# Editing a minibinder against a Curtobacterium DUF6966 protein

The target is a DUF6966 domain-containing protein from Curtobacterium.

Target sequence: MGKQPRTVSALLAEVRGAVDEVRTVAAAEHDSARQGAATWLDSVFADVGTRAELRAAAKLALGLWGGMGSFSDANTREDGAAIDRLGRALTRARRSWFVREG

Starting binder sequence: DVEEYKKILKEVNAQIHSTEDIEELKNIKEGAKEFIEFVKDNAKGDSEESKEYRKLIKEAKRLIKLAEKKIKKLEKNQ

Backbone model:
């Protein structure tokens, strides 16, 4: 379980799962802007296959925390948990140097 | 497996030379230390594969020292 280095595909699955959770919470709260951000994140990671592509996509995605708009400003506790999960997944992906592609 | 790790180490070497981001260098150091621990059991023994893993560990250690040197250089320029 923790004996092999993480792979690009495993980190992608973590990011995509976290994006799905953000989308689910945003939909339940009728937050159309955050739903749009989730859709944009789908496109950012759509064709990622290499370590370098994964790190670049994660860097771009992390711009949501420091960019325009208030993506990281949680309206509820459920928002906060989903946003934090996504931030952690993106941070792991951004820092993924010793990760296998195969 | 050894071939992909060789590729990873080449990519890391290139990034250490090109980056001026101290936090990135620190993350690379930590990753290299974790890599050494991950493969250390594979490096034990007399097989040709074990010898290859020892070469990978030697290179990872070199990269840690290289990153440390660059961190110090960048901090001095602050």
């Amino acid at each position: 379980m923790g004996k092999q280095p993480r792979t690009v595909s495993a980190l992608l699955a973590e990011v995509r799962g976290a994006v799905d959770e953000v989308r689910t919470v945003a939909a339940a709260e009728h937050d159309s802007a955050r739903q749009g951000a989730a859709t944009w994140l789908d496109s950012v990671f759509a064709d990622v296959g290499t370590r370098a592509e994964l790190r670049a996509a994660a860097k771009l995605a992390l711009g949501l925390w420091g960019g325009m708009g208030s993506f990281s400003d949680a309206n509820t506790r459920e928002d906060g948990a989903a946003i934090d999960r996504l931030g952690r997944a993106l941070t792991r992906a951004r820092r993924s140097w010793f990760v296998r592609e195969g | 497996d050894v071939e992909e790790y060789k590729k990873i180490l080449k990519e890391v070497n290139a990034q250490i030379h090109s980056t001026e981001d101290i936090e990135e260098l620190k993350n690379i150091k930590e990753g290299a230390k974790e890599f050494i621990e991950f493969v250390k059991d594979n490096a034990k023994g007399d097989s040709e594969e074990s010898k290859e893993y020892r070469k990978l560990i030697k290179e990872a250690k070199r990269l840690i020292k290289l990153a440390e040197k660059k961190i110090k250089k960048l901090e001095k320029n602050q």

Every structure here is a computed model, and every binding outcome is predicted from such models rather than measured.

## Contacts along the binder's first two helices

Step 1 makes Q15N and A32L in the starting design, the current lead. Binder Gln15 rests against target Trp97, and binder Ala32 against target Phe98. Predicted binding is reduced, and the edits are dropped. Both new side chains keep the same partners, so the contacts do not explain the loss.

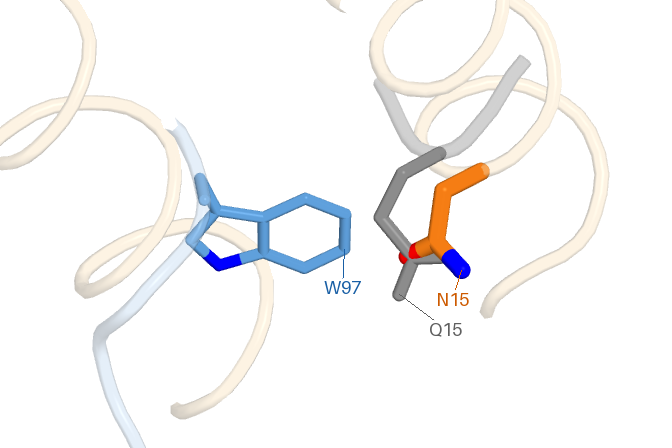
Q15N beside target Trp97, with the old side chain in gray, the new one in orange and the target in blue. Dashes in these pictures mark polar contacts in a single prediction; only those that persist from model to model count as bonds in the text.

Step 2 combines E4S, E11Y and G31H. Binder Glu4 forms salt bridges with target Arg51 and Arg100 and a hydrogen bond to the backbone of target Glu101. Binder Glu11 also pairs with Arg51, while binder Gly31 only grazes target Phe98. The combination is predicted to be severely damaging and is discarded. The model cannot place this binder reliably, so no new contacts can be read. Removing both acidic partners of Arg51 is a plausible cause, as is the added bulk at position 31.

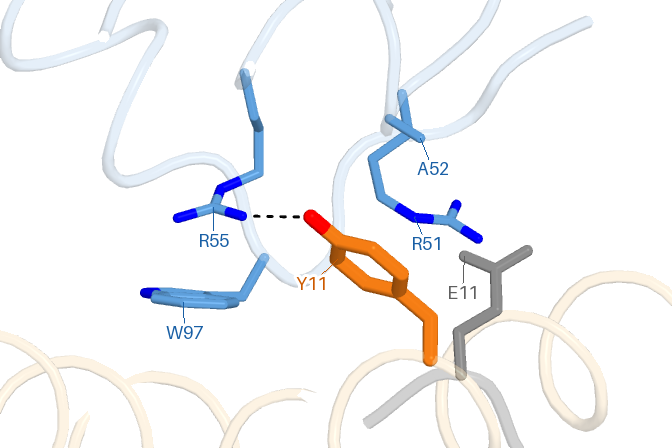
E11Y with target Arg51, Ala52, Arg55 and Trp97.

Step 3 tries E4V, E11R and A32W, changing the same glutamates and the binder alanine that touches target Phe98. Predicted binding is greatly reduced, and the current lead stands. No dependable binding arrangement emerges. An arginine facing target Arg51 could be repelled, and tryptophan may not fit where alanine sat, but these effects cannot be separated.

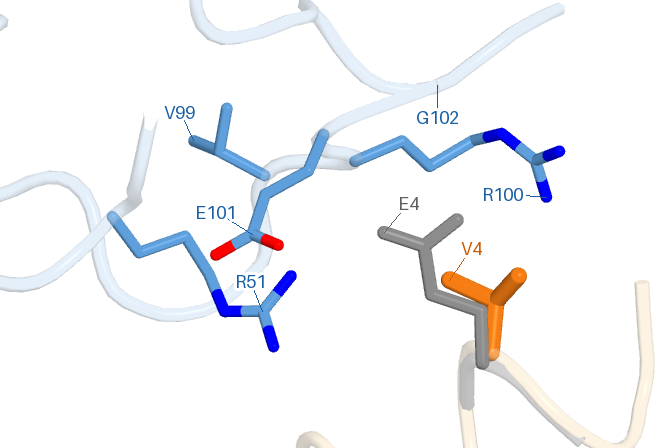
E4V overlaid on the earlier pose, near target Arg51, Arg100 and Glu101.

Step 4 introduces E4R, V12K and F38Q. Binder Glu4 pairs with target arginines, binder Val12 touches target Trp97 and Phe98, and binder Phe38 lies along target Lys3, Gln4 and Pro5. These edits are predicted to be highly damaging and are not kept. The binder's position becomes uncertain. New positive charges probably suit this arginine-rich surface poorly, especially where lysine replaces a hydrophobic contact, since taking a charge out of water is costly.

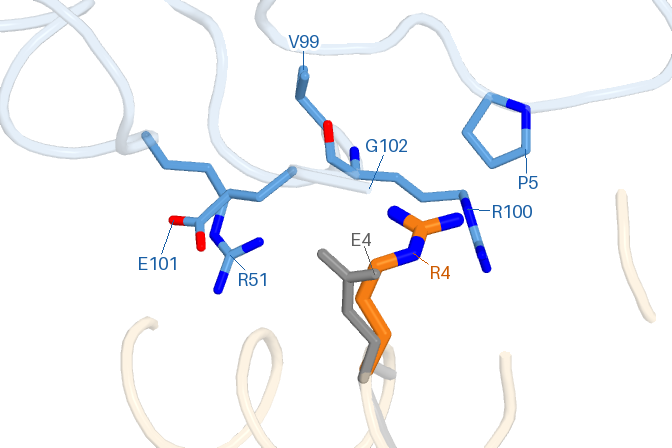
E4R overlaid on the earlier pose, with target Pro5, Arg51, Arg100 and Glu101.

Step 5 pairs E24V with A32L. Binder Glu24 makes a salt bridge with target Arg94, and binder Ala32 meets target Phe98. Predicted binding is reduced, so neither edit stays. The binder sits differently, with its Leu32 still on Phe98 and its Val24 making no lasting contact. Sharing A32L with step 1 suggests that leucine is too large here, though it is never tested alone.

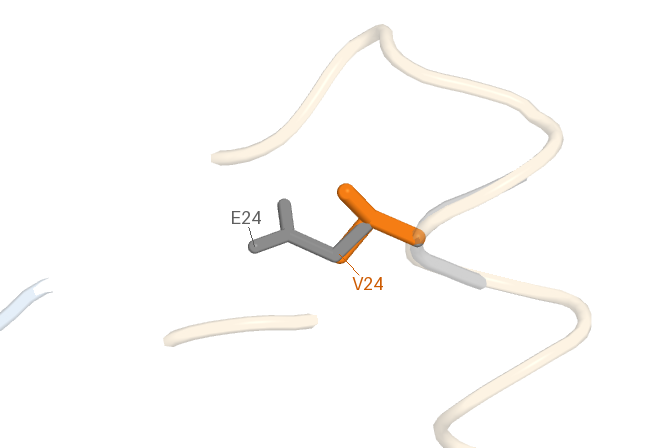
E24V with the old binder overlaid on the new pose, and no target residue near enough to draw.

Step 6 makes E4H and Y5I. Both original residues lie against target Arg100, and binder Glu4 also engages target Arg51 and the Glu101 backbone. The pair is predicted to be damaging, leaving the starting design as the current lead. Binder His4 offers only a hydrogen bond to Arg51, and binder Ile5 has no stable partner. Binder Glu30 and Phe38 gain contacts with target Arg95 and Arg6, respectively, but these apparently do not make up for the lost salt bridges and packing.

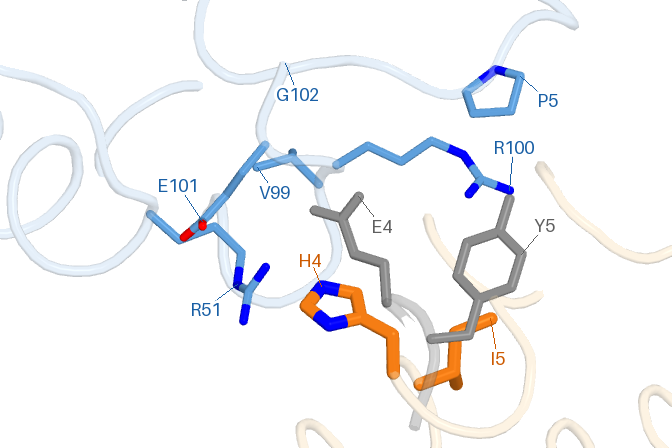
E4H and Y5I near target Arg51, Val99, Arg100 and Glu101.

## The target stretch from Arg94 to Phe98

Step 7 brings in Q15A and D41E. Binder Gln15 touches target Trp97, whereas binder Asp41 has no regular contact with the target. Predicted binding is improved, and both edits enter the current lead. Binder Ala15 still meets Trp97, binder Glu41 remains unengaged, and binder Glu24 gains a hydrogen bond to Trp97. The smaller alanine may let the indole ring settle more comfortably, although a contribution from D41E cannot be excluded.

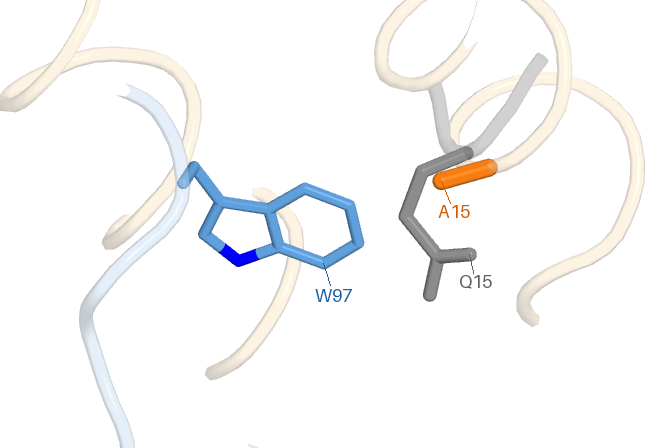
Q15A next to target Trp97.

Step 8 tests E24D and N27Q. Binder Glu24 pairs with target Arg94 and both touches and hydrogen-bonds to target Trp97, while binder Asn27 leans on target Arg95. The pair is predicted to be advantageous and is carried forward. Binder Asp24 keeps the salt bridge and packing but gives up the hydrogen bond. Binder Gln27 stays against Arg95 and adds a hydrogen bond to Arg94, perhaps helped by its longer reach. Elsewhere, binder Lys7 gains a salt bridge to target Glu101, and binder Val12 loses contact with Trp97. Fuller engagement of Arg94 may explain the gain.

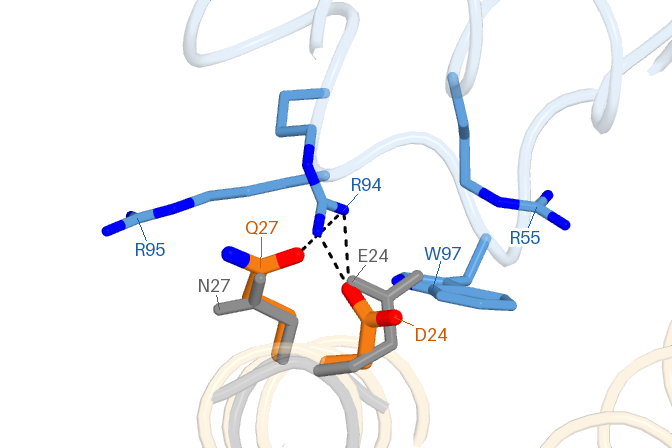
E24D and N27Q among target Arg55, Arg94, Arg95 and Trp97.

Step 9 applies D24F and F35I. Binder Asp24 contacts target Arg94 and Trp97, and binder Phe35 sits against target Phe98. Predicted binding is sharply reduced, and both edits are set aside. The modeled complex is too uncertain to show contacts. A bulky ring at position 24 may crowd Trp97, while branched isoleucine may cover Phe98 less well than phenylalanine does.

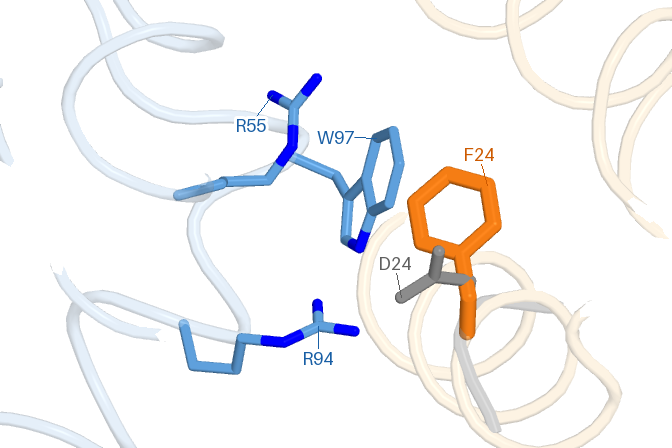
D24F overlaid on the earlier pose, beside target Arg55, Arg94 and Trp97.

Step 10 makes D24T, Q27D and G31D along one face of helix 2. Binder Asp24 engages target Arg94 and Trp97, binder Gln27 meets target Arg94 and Arg95, and binder Gly31 scarcely reaches target Phe98. Predicted binding is improved, and this variant becomes the current lead.

Binder Thr24 keeps only the Trp97 contact, while binder Asp27 now forms salt bridges with Arg94 and Arg95. Binder Asp31 pairs with target Arg6, nestles against Arg95 and Phe98, and hydrogen-bonds to the backbone of Trp97 and Phe98. Binder Glu34 also pairs with Arg6, binder Phe38 comes to rest on it, and binder Val12 regains Trp97. Salt bridges from binder Lys7 to target Glu101 and from binder Asp21 to Arg94 are lost. Short acidic side chains probably suit this patch because they can both balance arginine charges and accept hydrogen bonds from backbone NH groups. The credit belongs to the three edits together.

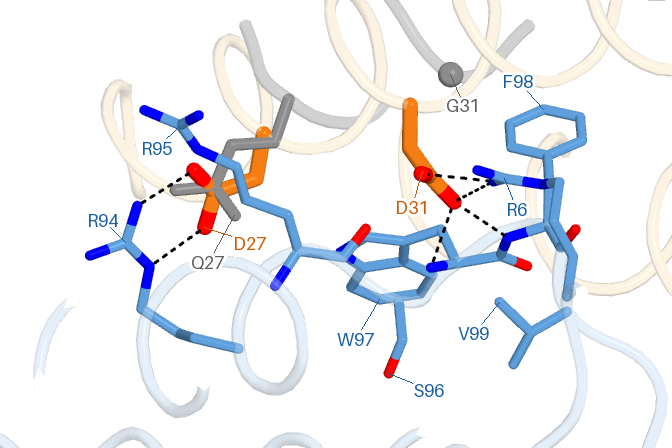
G31D and Q27D with target Arg6, Arg94, Arg95, Trp97 and Phe98.

Step 11 places tryptophans at two sites through I8W and D31W. Binder Ile8 touches target Arg51 and Phe98, and binder Asp31 links target Arg6 to the backbone of target Trp97 and Phe98. The pair is predicted to be strongly damaging and is dropped. No trustworthy placement is found. The large rings may overcrowd Phe98, and tryptophan cannot reproduce the aspartate's polar contacts.

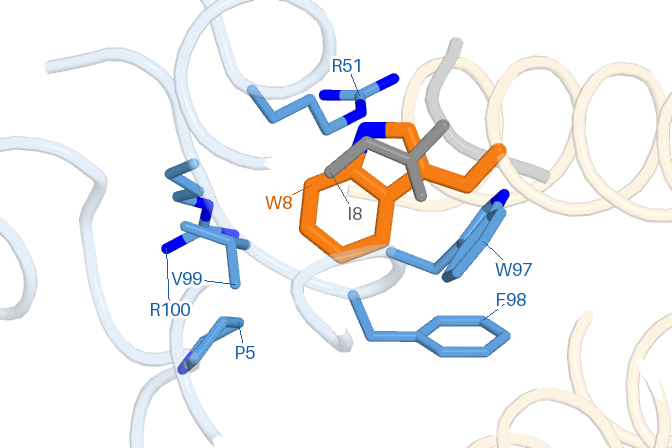
I8W near target Arg51, Trp97, Phe98 and Arg100.

## Around target Arg6, Arg51 and the chain ends

Step 12 combines F38E and K76E. Binder Phe38 lies against target Lys3 and Arg6, with a backbone hydrogen bond to Lys3. Binder Lys76, on helix 3, has no persistent target contact. Predicted binding is essentially unchanged, so the current lead is retained. Binder Glu38 touches Arg6 and forms a salt bridge with it but loses Lys3, while binder Glu76 stays unengaged. Binder Glu4 also gains a salt bridge to target Arg100. The new charge pairing may roughly offset the lost aromatic packing.

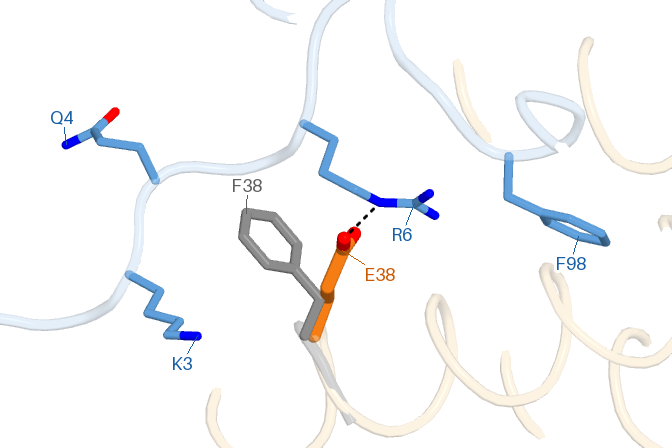
F38E with target Lys3, Gln4, Arg6 and Phe98.

Step 13 tries I8D, E11Q and D31Q. Binder Ile8 rests on target Arg51 and Phe98, binder Glu11 pairs with Arg51, and binder Asp31 holds target Arg6 and the backbone around Phe98. Predicted binding is greatly reduced, and the edits are discarded. The model settles on no reliable arrangement. Placing a charge against Phe98 while neutralizing two partners of arginines probably mismatches both the hydrophobic and the charged parts of the site.

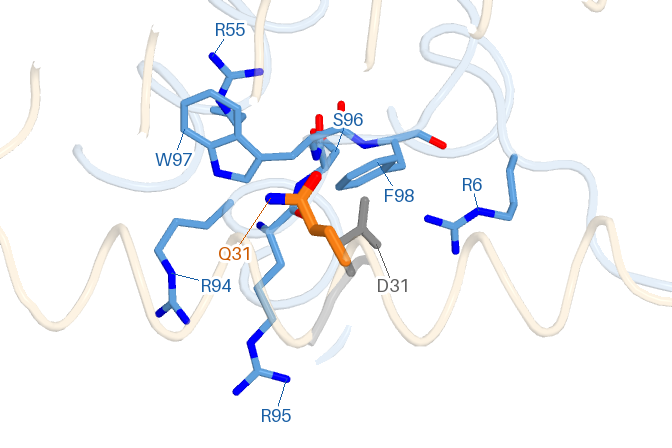
D31Q overlaid on the earlier pose, near target Arg6, Arg95, Trp97 and Phe98.

Step 14 introduces E4L, I28Y and E34D. Binder Glu4 pairs with target Arg51 and hydrogen-bonds to the backbone of target Glu101 and Gly102. Binder Ile28 touches target Trp97, and binder Glu34 pairs with target Arg6. The set is predicted to be severely damaging, and the current lead stands. With the binder's placement unresolved, the cause is uncertain: leucine cannot make the glutamate's polar contacts, tyrosine may crowd Trp97, and aspartate may fall short of Arg6.

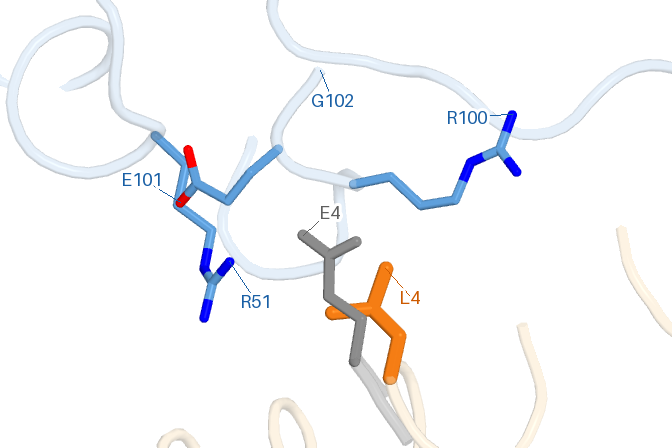
E4L beside target Arg51, Arg100, Glu101 and Gly102.

Step 15 makes E4W and F38M. Binder Glu4 engages target Arg51 and the target's C-terminal tail, while binder Phe38 contacts target Lys3 and Arg6. Predicted binding is reduced, and neither edit is kept. Binder Trp4 merely rests against target Glu101, and binder Met38 touches target Pro5 instead of the earlier partners. Losing the glutamate's salt bridge and hydrogen bonds is a likely contributor, consistent with every other variant that replaces it.

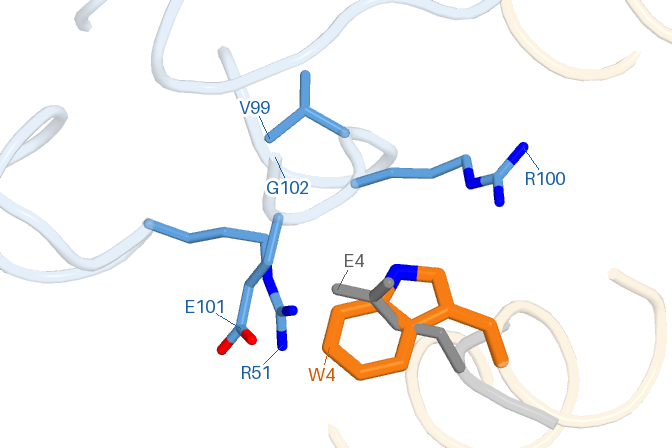
E4W with target Arg51, Arg100, Glu101 and Gly102.

Step 16 pairs A14S with F38E. Binder Ala14 has no consistent target partner, and binder Phe38 lies on target Lys3 and Arg6. The edits are predicted to be tolerated, with no clear gain, so the current lead stays. Binder Ser14 remains unengaged, while binder Glu38 touches both Lys3 and Arg6 and forms a salt bridge with the latter. Binder Glu4 again pairs with target Arg100. Together with step 12, this suggests that position 38 can meet this basic patch with either a ring or a negative charge.

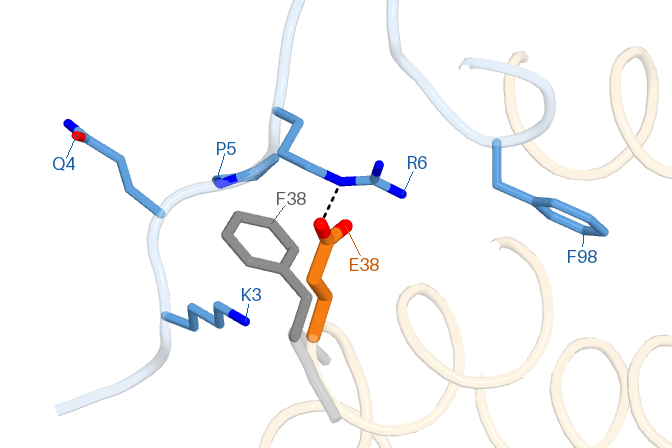
F38E among target Lys3, Gln4, Pro5, Arg6 and Phe98.

## The whole interface

The best design is the one from step 10. It carries Q15A, E24T, N27D, G31D and D41E relative to the start, and its predicted binding is greatly improved, with a confidently modeled interface.

Final binder sequence: DVEEYKKILKEVNAAIHSTEDIETLKDIKEDAKEFIEFVKENAKGDSEESKEYRKLIKEAKRLIKLAEKKIKKLEKNQ

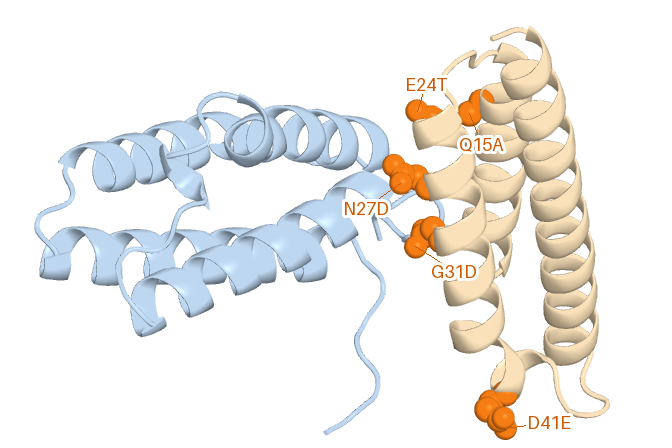
The final complex, with the target in pale blue, the binder in pale orange and side chains that differ from the start as orange spheres.

The predictions favor a closely fitted hydrophobic surface for target Trp97 and Phe98, supplied by binder Ile8, Leu9, Val12, Ile28 and Phe35 and completed by small side chains at Ala15, Thr24 and Ala32.

Around that surface, they favor acids facing the target's arginines. Binder Glu4 and Glu11 meet target Arg51, binder Asp27 meets target Arg94 and Arg95, and binder Asp31 and Glu34 meet target Arg6. Glu4 and Asp31 also hydrogen-bond to the backbone of the target's tail. Binder position 38 accepts phenylalanine or glutamate, and position 24 needs no charge when Asp27 and Asp31 are present.

The predictions disfavor variants that replace binder Glu4, Glu11 or Asp31, put charges at positions 8 or 12, add large rings at 8, 24, 28 or 31, or enlarge Ala32. Because every step changes several residues at once, each of these single-position preferences remains an inference.